# Mutational analysis of a nanobody designed against ThiS

The starting design was a nanobody for which no confident pose could be found on its target, the bacterial sulfur carrier protein ThiS. All structures and binding effects described here came from computational prediction, not from experiment.

Target sequence: MIRVVINGEEQSLERPLTVAEYVASLPVNRRWVAVARNGEVVPRHRWHEILIEEGDVVEVVRMVGGGAPRDGTMVVESRGPDQPTGGERV

Starting nanobody: QVQLQESGGGLVQPGGSLRLSCAASGSFSGPNPIGWYRQAPGKQREPVAISLRGGGTMYAEPVKGRFTISRDNAQNKVYLQMNSLKPEDTAVYYCWLDIPGRFEESWGQGTQVTVSS

In silico complex, binder last:
């Protein structure tokens, strides 16, 4: 059993899960989801290798329009490498 | 129960800059993911920039490197600095806030940004 904070609320998971496993358990379209762990965006290609562990703070954000029907896939990218605020990495 | 109010839109020449502001009020626990979507006439509403609870940011490809999102959690405000504006940036810009737990979101009324020579 591990304790985590997900989207601002404390929760218990039976065991550490990869980001991919956790997202698969949610009622969301994973194509339209962004995930951050401990303040850092987890790139989609690393979802299967990054674990959610004891004490982690996780955010799962849906990238769909507010109530209006949408047909297409929306593309959202992480921060650009040239952002002036603190030299952040993706 | 959550209200969002945008400001800062307007008319600007290509290559110019604008800074949008959004004030969030109402009942919600701590900072939530907050950001900006836009909708041009005859097009689908699309995400522009999002600030995550833990400080991460995300940008749509067309605005990466030109737009910068920032937030002031003490005042429950989010800002979008838009530089190097192009005519294709013309749209209504909506503030957006994610409400976790029920997979719901809140939207502002929108602020018009027009980039025209």
């Amino acid at each position: 059993m591990i304790r985590v904070v997900i989207n601002g609320e404390e929760q218990s998971l039976e065991r550490p899960l990869t980001v991919a496993e956790y997202v698969a358990s949610l009622p969301v379209n994973r194509r339209w989801v962004a995930v951050a762990r401990n303040g850092e965006v987890v790139p989609r290609h690393r979802w299967h290798e990054i674990l959610i562990e004891e004490g982690d703070v996780v955010e799962v954000v849906r990238m769909v329009g507010g109530g209006a029907p949408r047909d297409g896939t929306m593309v959202v990218e992480s921060r650009g490498p040239d952002q002036p605020t603190g030299g952040e990495r993706v | 129960q959550v209200q969002l109010q945008e400001s800062g839109g307007g008319l600007v020449q290509p290559g110019g800059s604008l800074r949008l502001s959004c004030a969030a009020s109402g009942s919600f626990s701590g900072p939530n993911p907050i950001g900006w979507y836009r909708q041009a006439p005859g097009k689908q509403r699309e995400p522009v920039a999002i600030s995550l609870r833990g400080g991460g940011t995300m940008y749509a490809e067309p605005v990466k490197g030109r737009f910068t999102i920032s937030r002031d959690n003490a005042q429950n405000k989010v800002y979008l600095q838009m530089n190097s504006l192009k005519p294709e940036d013309t749209a209504v810009y909506y503030c957006w806030l994610d409400i976790p737990g029920r997979f719901e979101e809140s939207w502002g009324q929108g602020t018009q940004v027009t980039v025209s020579s």

Residues are numbered sequentially along each chain, without an antibody numbering scheme. Every mutation was made in the binder, and each design was built on and compared with the best so far, termed the current lead.

## R53S, M58L and D98Q

Together, R53S and M58L in CDR2 and D98Q in CDR3 produced tighter predicted binding than the starting design. A defined pose emerged: S53 hydrogen-bonded to target E59, L58 rested against target A34 and V76, and Q98 hydrogen-bonded to the target backbone at V60 and R62. No single mutation could be credited, and all three were carried forward.

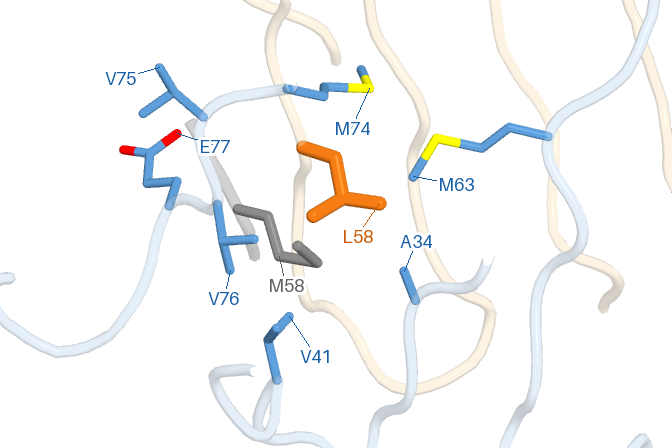
M58L is shown near target A34, M74 and V76, with the old side chain gray, the new one orange and target residues blue. The close-ups each come from a single predicted structure, whose polar contacts are dashed; the text goes by what most predictions agree on, which may be fewer bonds.

## L58F and Y59R

Once L58F and Y59R were introduced into CDR2, the predicted interaction weakened. L58 had met target A34 and V76, while Y59 had paired with the backbone of target V75 and lain against E77. The mutant had no reliable pose. Phenylalanine may have been too bulky, but its effect could not be separated from the arginine's.

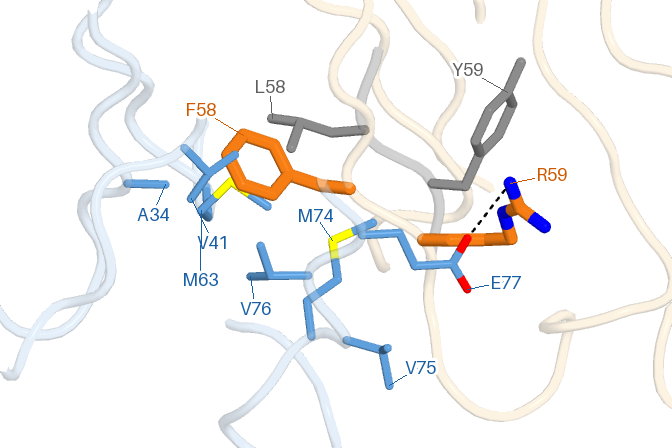
L58F and Y59R are shown with target A34, V75, V76 and E77.

## F103L

Where F103L was made in CDR3, predicted affinity was preserved. Phenylalanine had touched target L26, V28, V60 and R62; leucine retained only the packing with V60 and the backbone hydrogen bond to R62. The ring's extra reach therefore seemed dispensable. The current lead was unchanged.

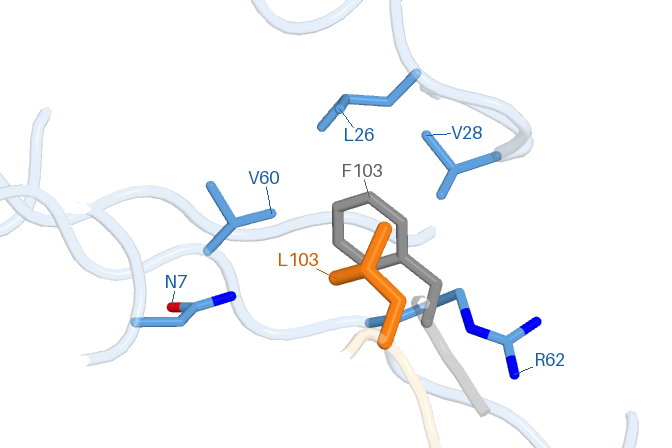
F103L is shown with target L26, V28, V60 and R62.

## S53T, Q98E and F103Y

Combining S53T, Q98E and F103Y gave looser predicted binding. The design could no longer be placed confidently, leaving no evidence of the earlier contacts with target E59, V60 and R62. Glutamate cannot donate hydrogen bonds to backbone carbonyls as glutamine can, which offered one possible explanation among three simultaneous changes.

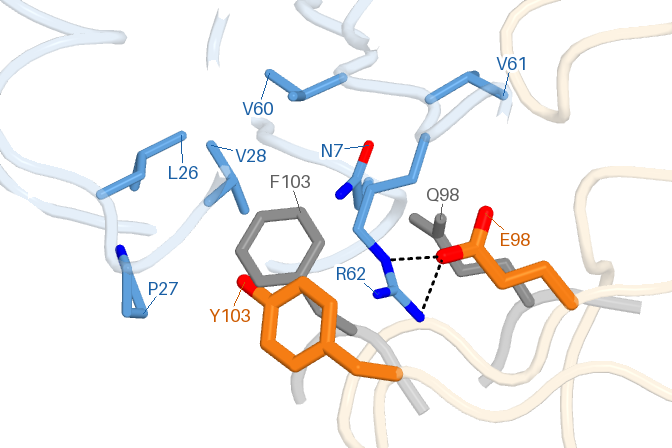
Q98E and F103Y are shown with target L26, V28, V60 and R62.

## G56L and T57L

With G56L and T57L in CDR2, the modelled interaction persisted essentially unaltered. Glycine had only grazed target G39 and V41, whereas L56 packed against E40, V41 and V76. L57 kept the backbone pairing with target E77 but lacked threonine's additional hydrogen bond. Gain and loss may have cancelled, and neither mutation was kept.

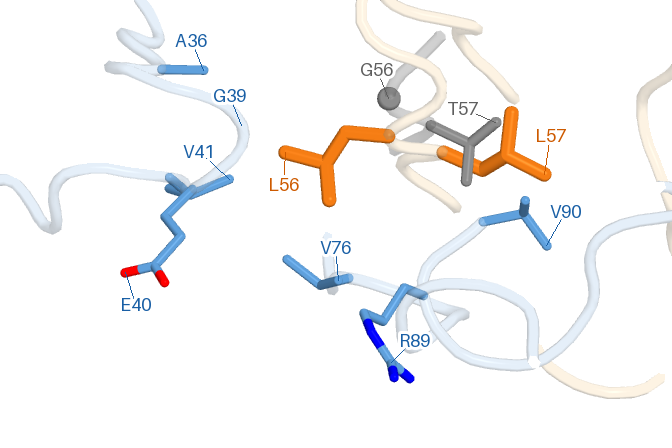
G56L and T57L are shown with target E40, V41 and V76.

## P100G

Where P100G was made in CDR3, predicted affinity climbed. Both residues lay at the margin of target N7 and E9, so local contacts did not explain the gain. Replacing rigid proline with flexible glycine may have let the loop settle more comfortably. This design became the current lead.

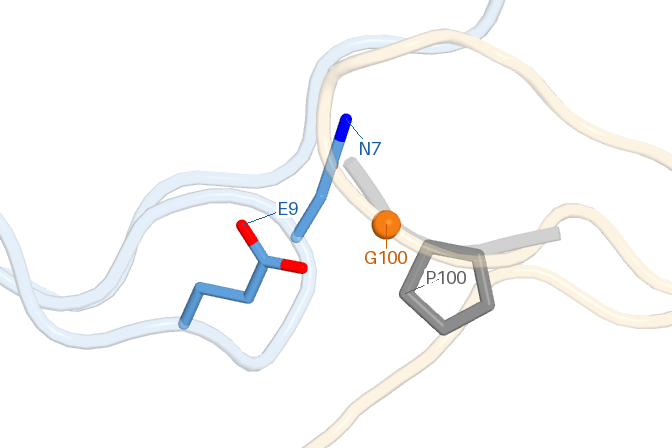
P100G is shown with target N7 and E9.

## Q98R

Q98R, compared with the current lead, produced far looser predicted binding. Glutamine had hydrogen-bonded to the target backbone at V60 and R62, while the arginine mutant had no dependable pose. A longer, positively charged side chain was probably hard to accommodate beside target R62.

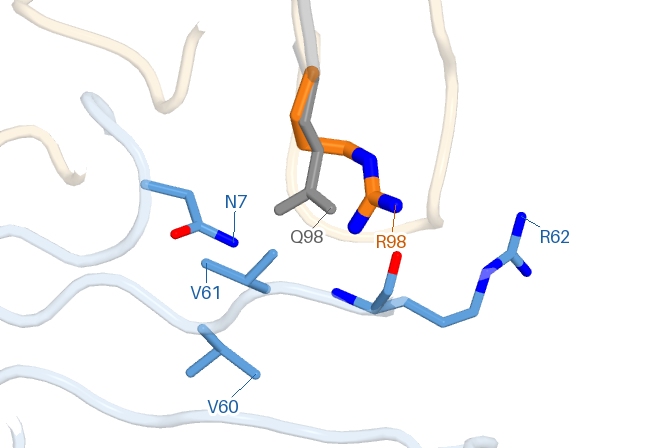
Q98R is laid onto the earlier design's pose, beside target V60, V61 and R62.

## T57A

After T57A, the predicted interaction remained about as strong. In the current lead T57 made no consistent target contact, and alanine paired with target E77 through its backbone, suggesting that the side chain mattered little. The mutation was not retained.

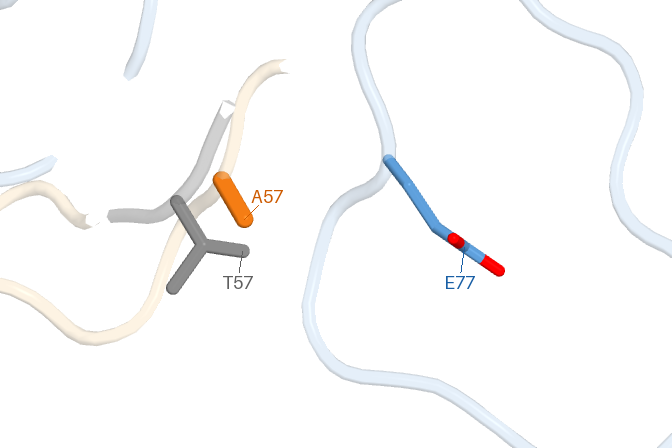
T57A is shown with target E77.

## G30S

With G30S in CDR1, computed affinity held steady. Glycine had brushed target G8, and serine formed a hydrogen bond to its backbone. Such a bond may only replace one made to water, and the current lead stood.

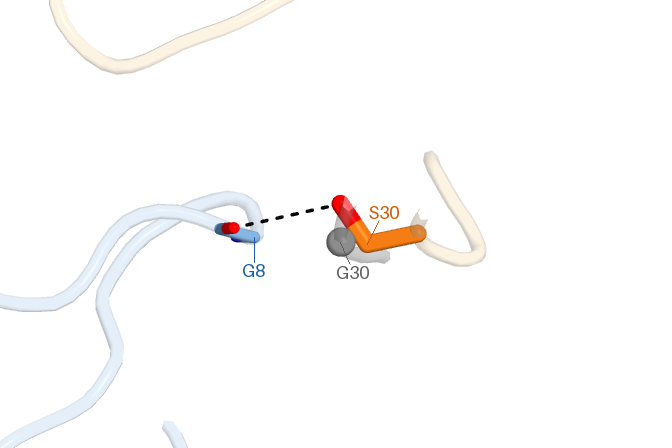
G30S is shown with target G8.

## G56I and F103L

G56I and F103L together produced far tighter predicted binding. Where glycine had scarcely reached target G39, I56 packed against G39, E40 and V41. L103 gave up phenylalanine's contact with target V28 but held V60 and R62 and made a backbone hydrogen bond to R62. Binder P31, N32 and L52 also gained contacts.

Because F103L alone had been neutral in an earlier background, isoleucine was the likelier contributor, although it was never tested alone. Leucine at 56, paired with T57L, had brought no gain, so side-chain shape may have mattered. Both mutations entered the current lead.

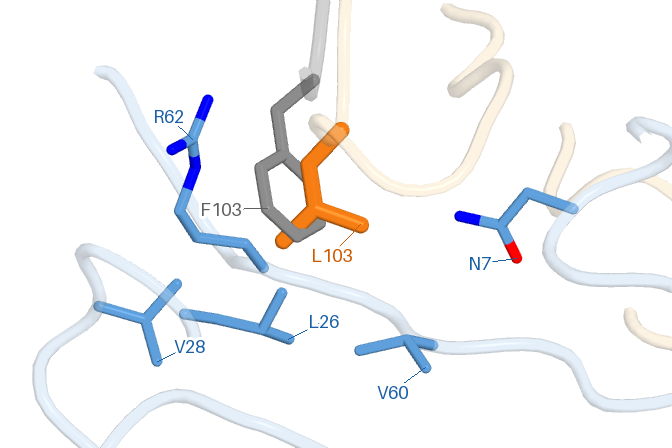
F103L is shown with target V28, V60 and R62.

## G100S

Once G100S was introduced, the modelled interaction weakened. By this stage G100 formed a backbone hydrogen bond with target N7, whereas serine merely skirted N7 and E9. Binder G101 also lost its bond to target E9. The loop apparently favored a conformation most accessible to glycine.

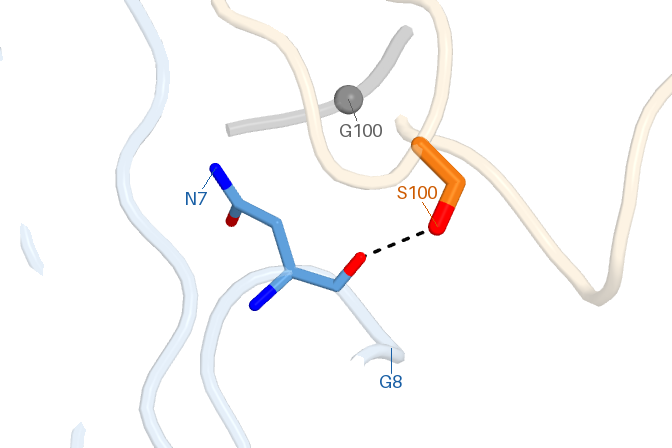
G100S is shown with target N7 and G8, with the old binder laid onto the new pose.

## G30H and Y59F

Where G30H and Y59F were made, predicted affinity was maintained. Histidine, like glycine, hardly engaged target G8. F59 reproduced tyrosine's backbone pairing with target V75 and its packing against E77, implying that the hydroxyl was unnecessary. Neither mutation was adopted.

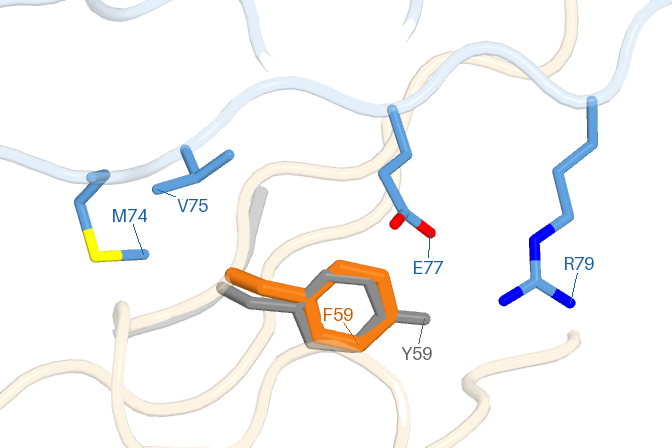
Y59F is shown with target V75 and E77.

## L58S, Y59D and I99Y

The combination of L58S, Y59D and I99Y gave looser predicted binding. S58 exchanged leucine's packing against target M74, V76 and V90 for a hydrogen bond to the V75 backbone. D59 lost tyrosine's hold on target V75 and E77, perhaps repelled by the glutamate. In CDR3, I99 had just reached target N7, while Y99 packed against G8 and E9 and bonded to the G8 backbone. That gain apparently failed to offset the CDR2 losses.

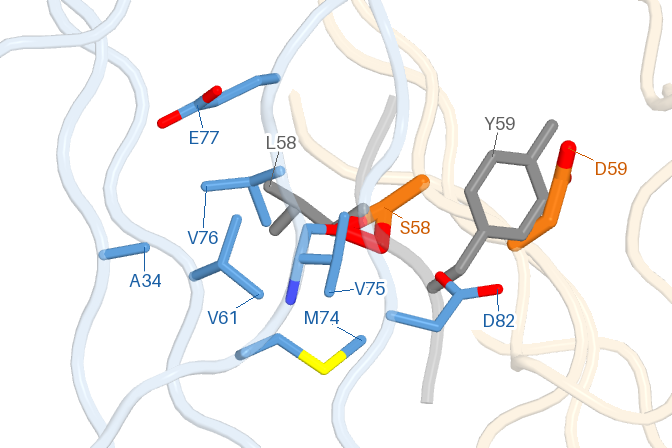
L58S and Y59D are shown with target M74, V75, V76 and E77.

## G54D

Following G54D in CDR2, the predicted interaction weakened. Aspartate touched target G39, but glycine's backbone hydrogen bond to target R79 disappeared. Other designs shed that bond without penalty, so restricted loop geometry or added charge on an acidic surface may have mattered more.

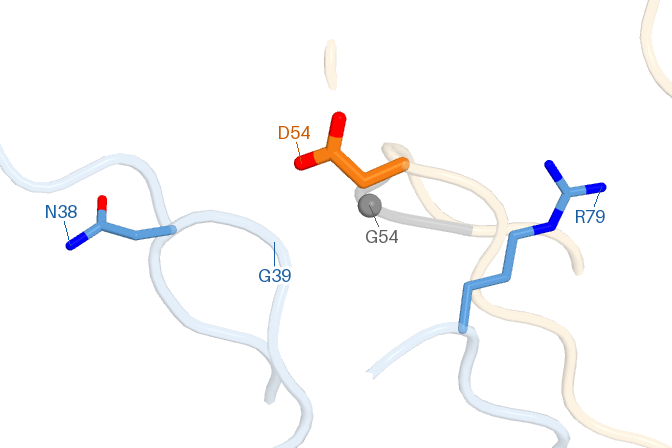
G54D is shown with target G39 and R79.

## S29T

With S29T in CDR1, expected affinity was preserved. Serine had sat at the fringe of target N7 and G8; threonine hydrogen-bonded to the G8 backbone, while binder G54 lost its bond to target R79. The current lead was retained.

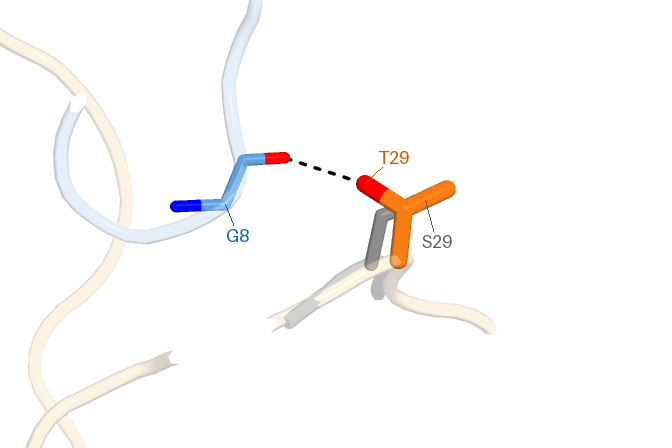
S29T is shown with target G8.

## L52W and S53H

L52W and S53H in CDR2 produced far looser predicted binding. Tryptophan extended leucine's contacts with target E59 and V61 to A34, V35 and A36. Histidine kept the backbone bond to target E59 but replaced serine's side-chain hydrogen bond with packing. Crowding or the lost bond could have been responsible; broader contact was no guarantee of a better fit.

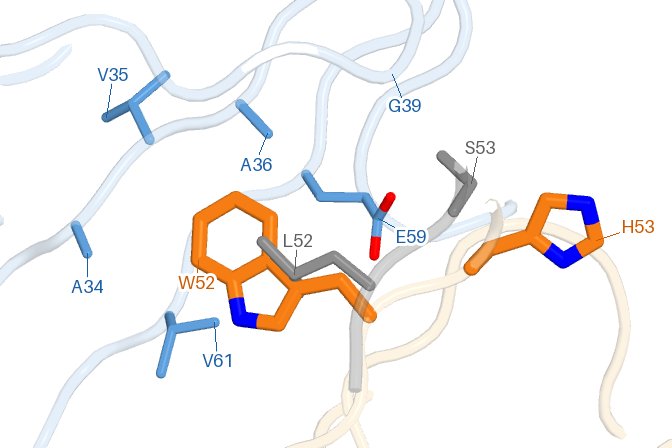
L52W and S53H are shown with target A34, V35, A36, E59 and V61.

## I56L, Y59L and G100S

When I56L, Y59L and G100S were introduced, the computed interaction weakened. Position 56 shifted from target G39 toward V76, still touching E40 and V41. L59 kept tyrosine's contacts, and S100 bonded to the target N7 backbone in place of glycine's backbone pairing. Binder P31 lost its contacts with target G8, V57 and E59. G100S had been unfavorable alone, so the leucines' effects remained uncertain.

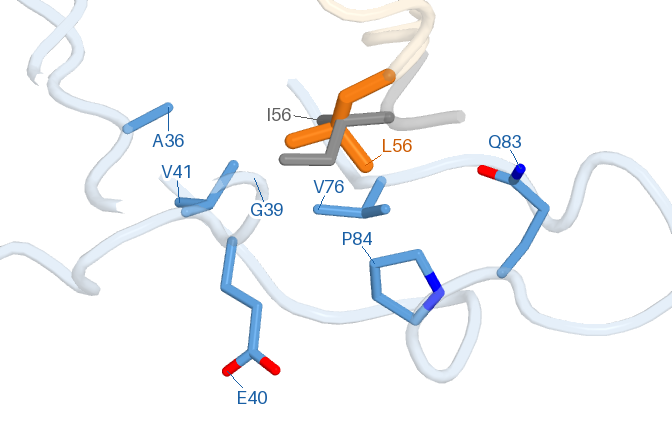
I56L is shown with target G39, E40, V41 and V76.

## G30P and Y59R

Where G30P and Y59R were made, predicted affinity was essentially unchanged. Proline, like glycine, stayed peripheral to target G8. R59 kept the backbone pairing with target V75 and replaced packing against E77 with a salt bridge. This tolerance pointed to L58F as the likelier cause of the earlier L58F and Y59R result, although the backgrounds differed. Neither mutation was kept.

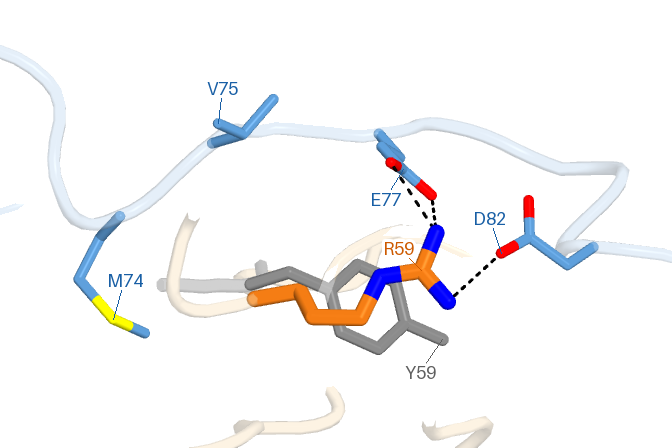
Y59R is shown with target V75 and E77.

## The final design

The best design overall carried R53S, G56I, M58L, D98Q, P100G and F103L. It was predicted to bind far better than the starting nanobody, with a moderately confident interface.

Final nanobody: QVQLQESGGGLVQPGGSLRLSCAASGSFSGPNPIGWYRQAPGKQREPVAISLSGGITLYAEPVKGRFTISRDNAQNKVYLQMNSLKPEDTAVYYCWLQIGGRLEESWGQGTQVTVSS

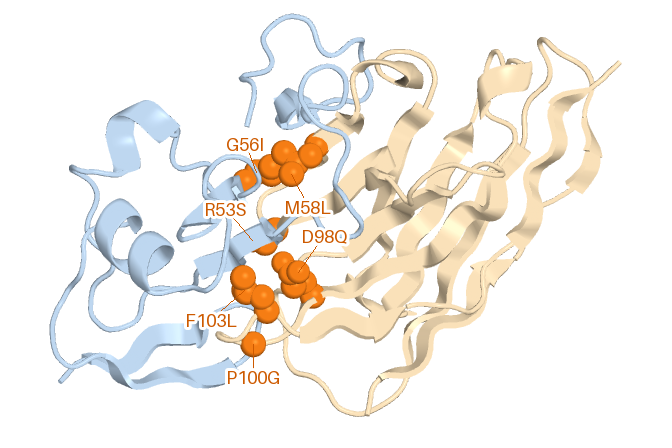
The final complex is shown with the target pale blue, the binder pale orange and side chains that differ from the start as orange spheres.

## What the predictions favored on ThiS

CDR2 carried much of the modelled interface. The predictions favored medium-sized aliphatic side chains at binder positions 52, 56 and 58: leucine against target E59 and V61, isoleucine against G39 to V41, and leucine against M74, V76 and V90. Small residues suited the intervening turn, with S53 bonding to target E59 and glycine at 54. Positions 57 and 59 paired with the target strand through their backbones and tolerated varied side chains.

In CDR3, the preference was for neutral, hydrogen-bonding glutamine at 98 beside target R62, glycine at 100 beside target N7, and a hydrophobic residue at 103 against target V60, where leucine sufficed. Binder P31 to P33 and framework residues Y37, P47 and W107 added contacts but were never varied. Mutations at 29 and 30 offered no predicted gain.

The predictions argued against arginine at 98, aspartate at 54, and serine or proline at 100. On the weaker evidence of combined mutations, they also disfavored aromatic bulk at 52, 53 and 58, serine at 58, and acidic residues at 59 and 98.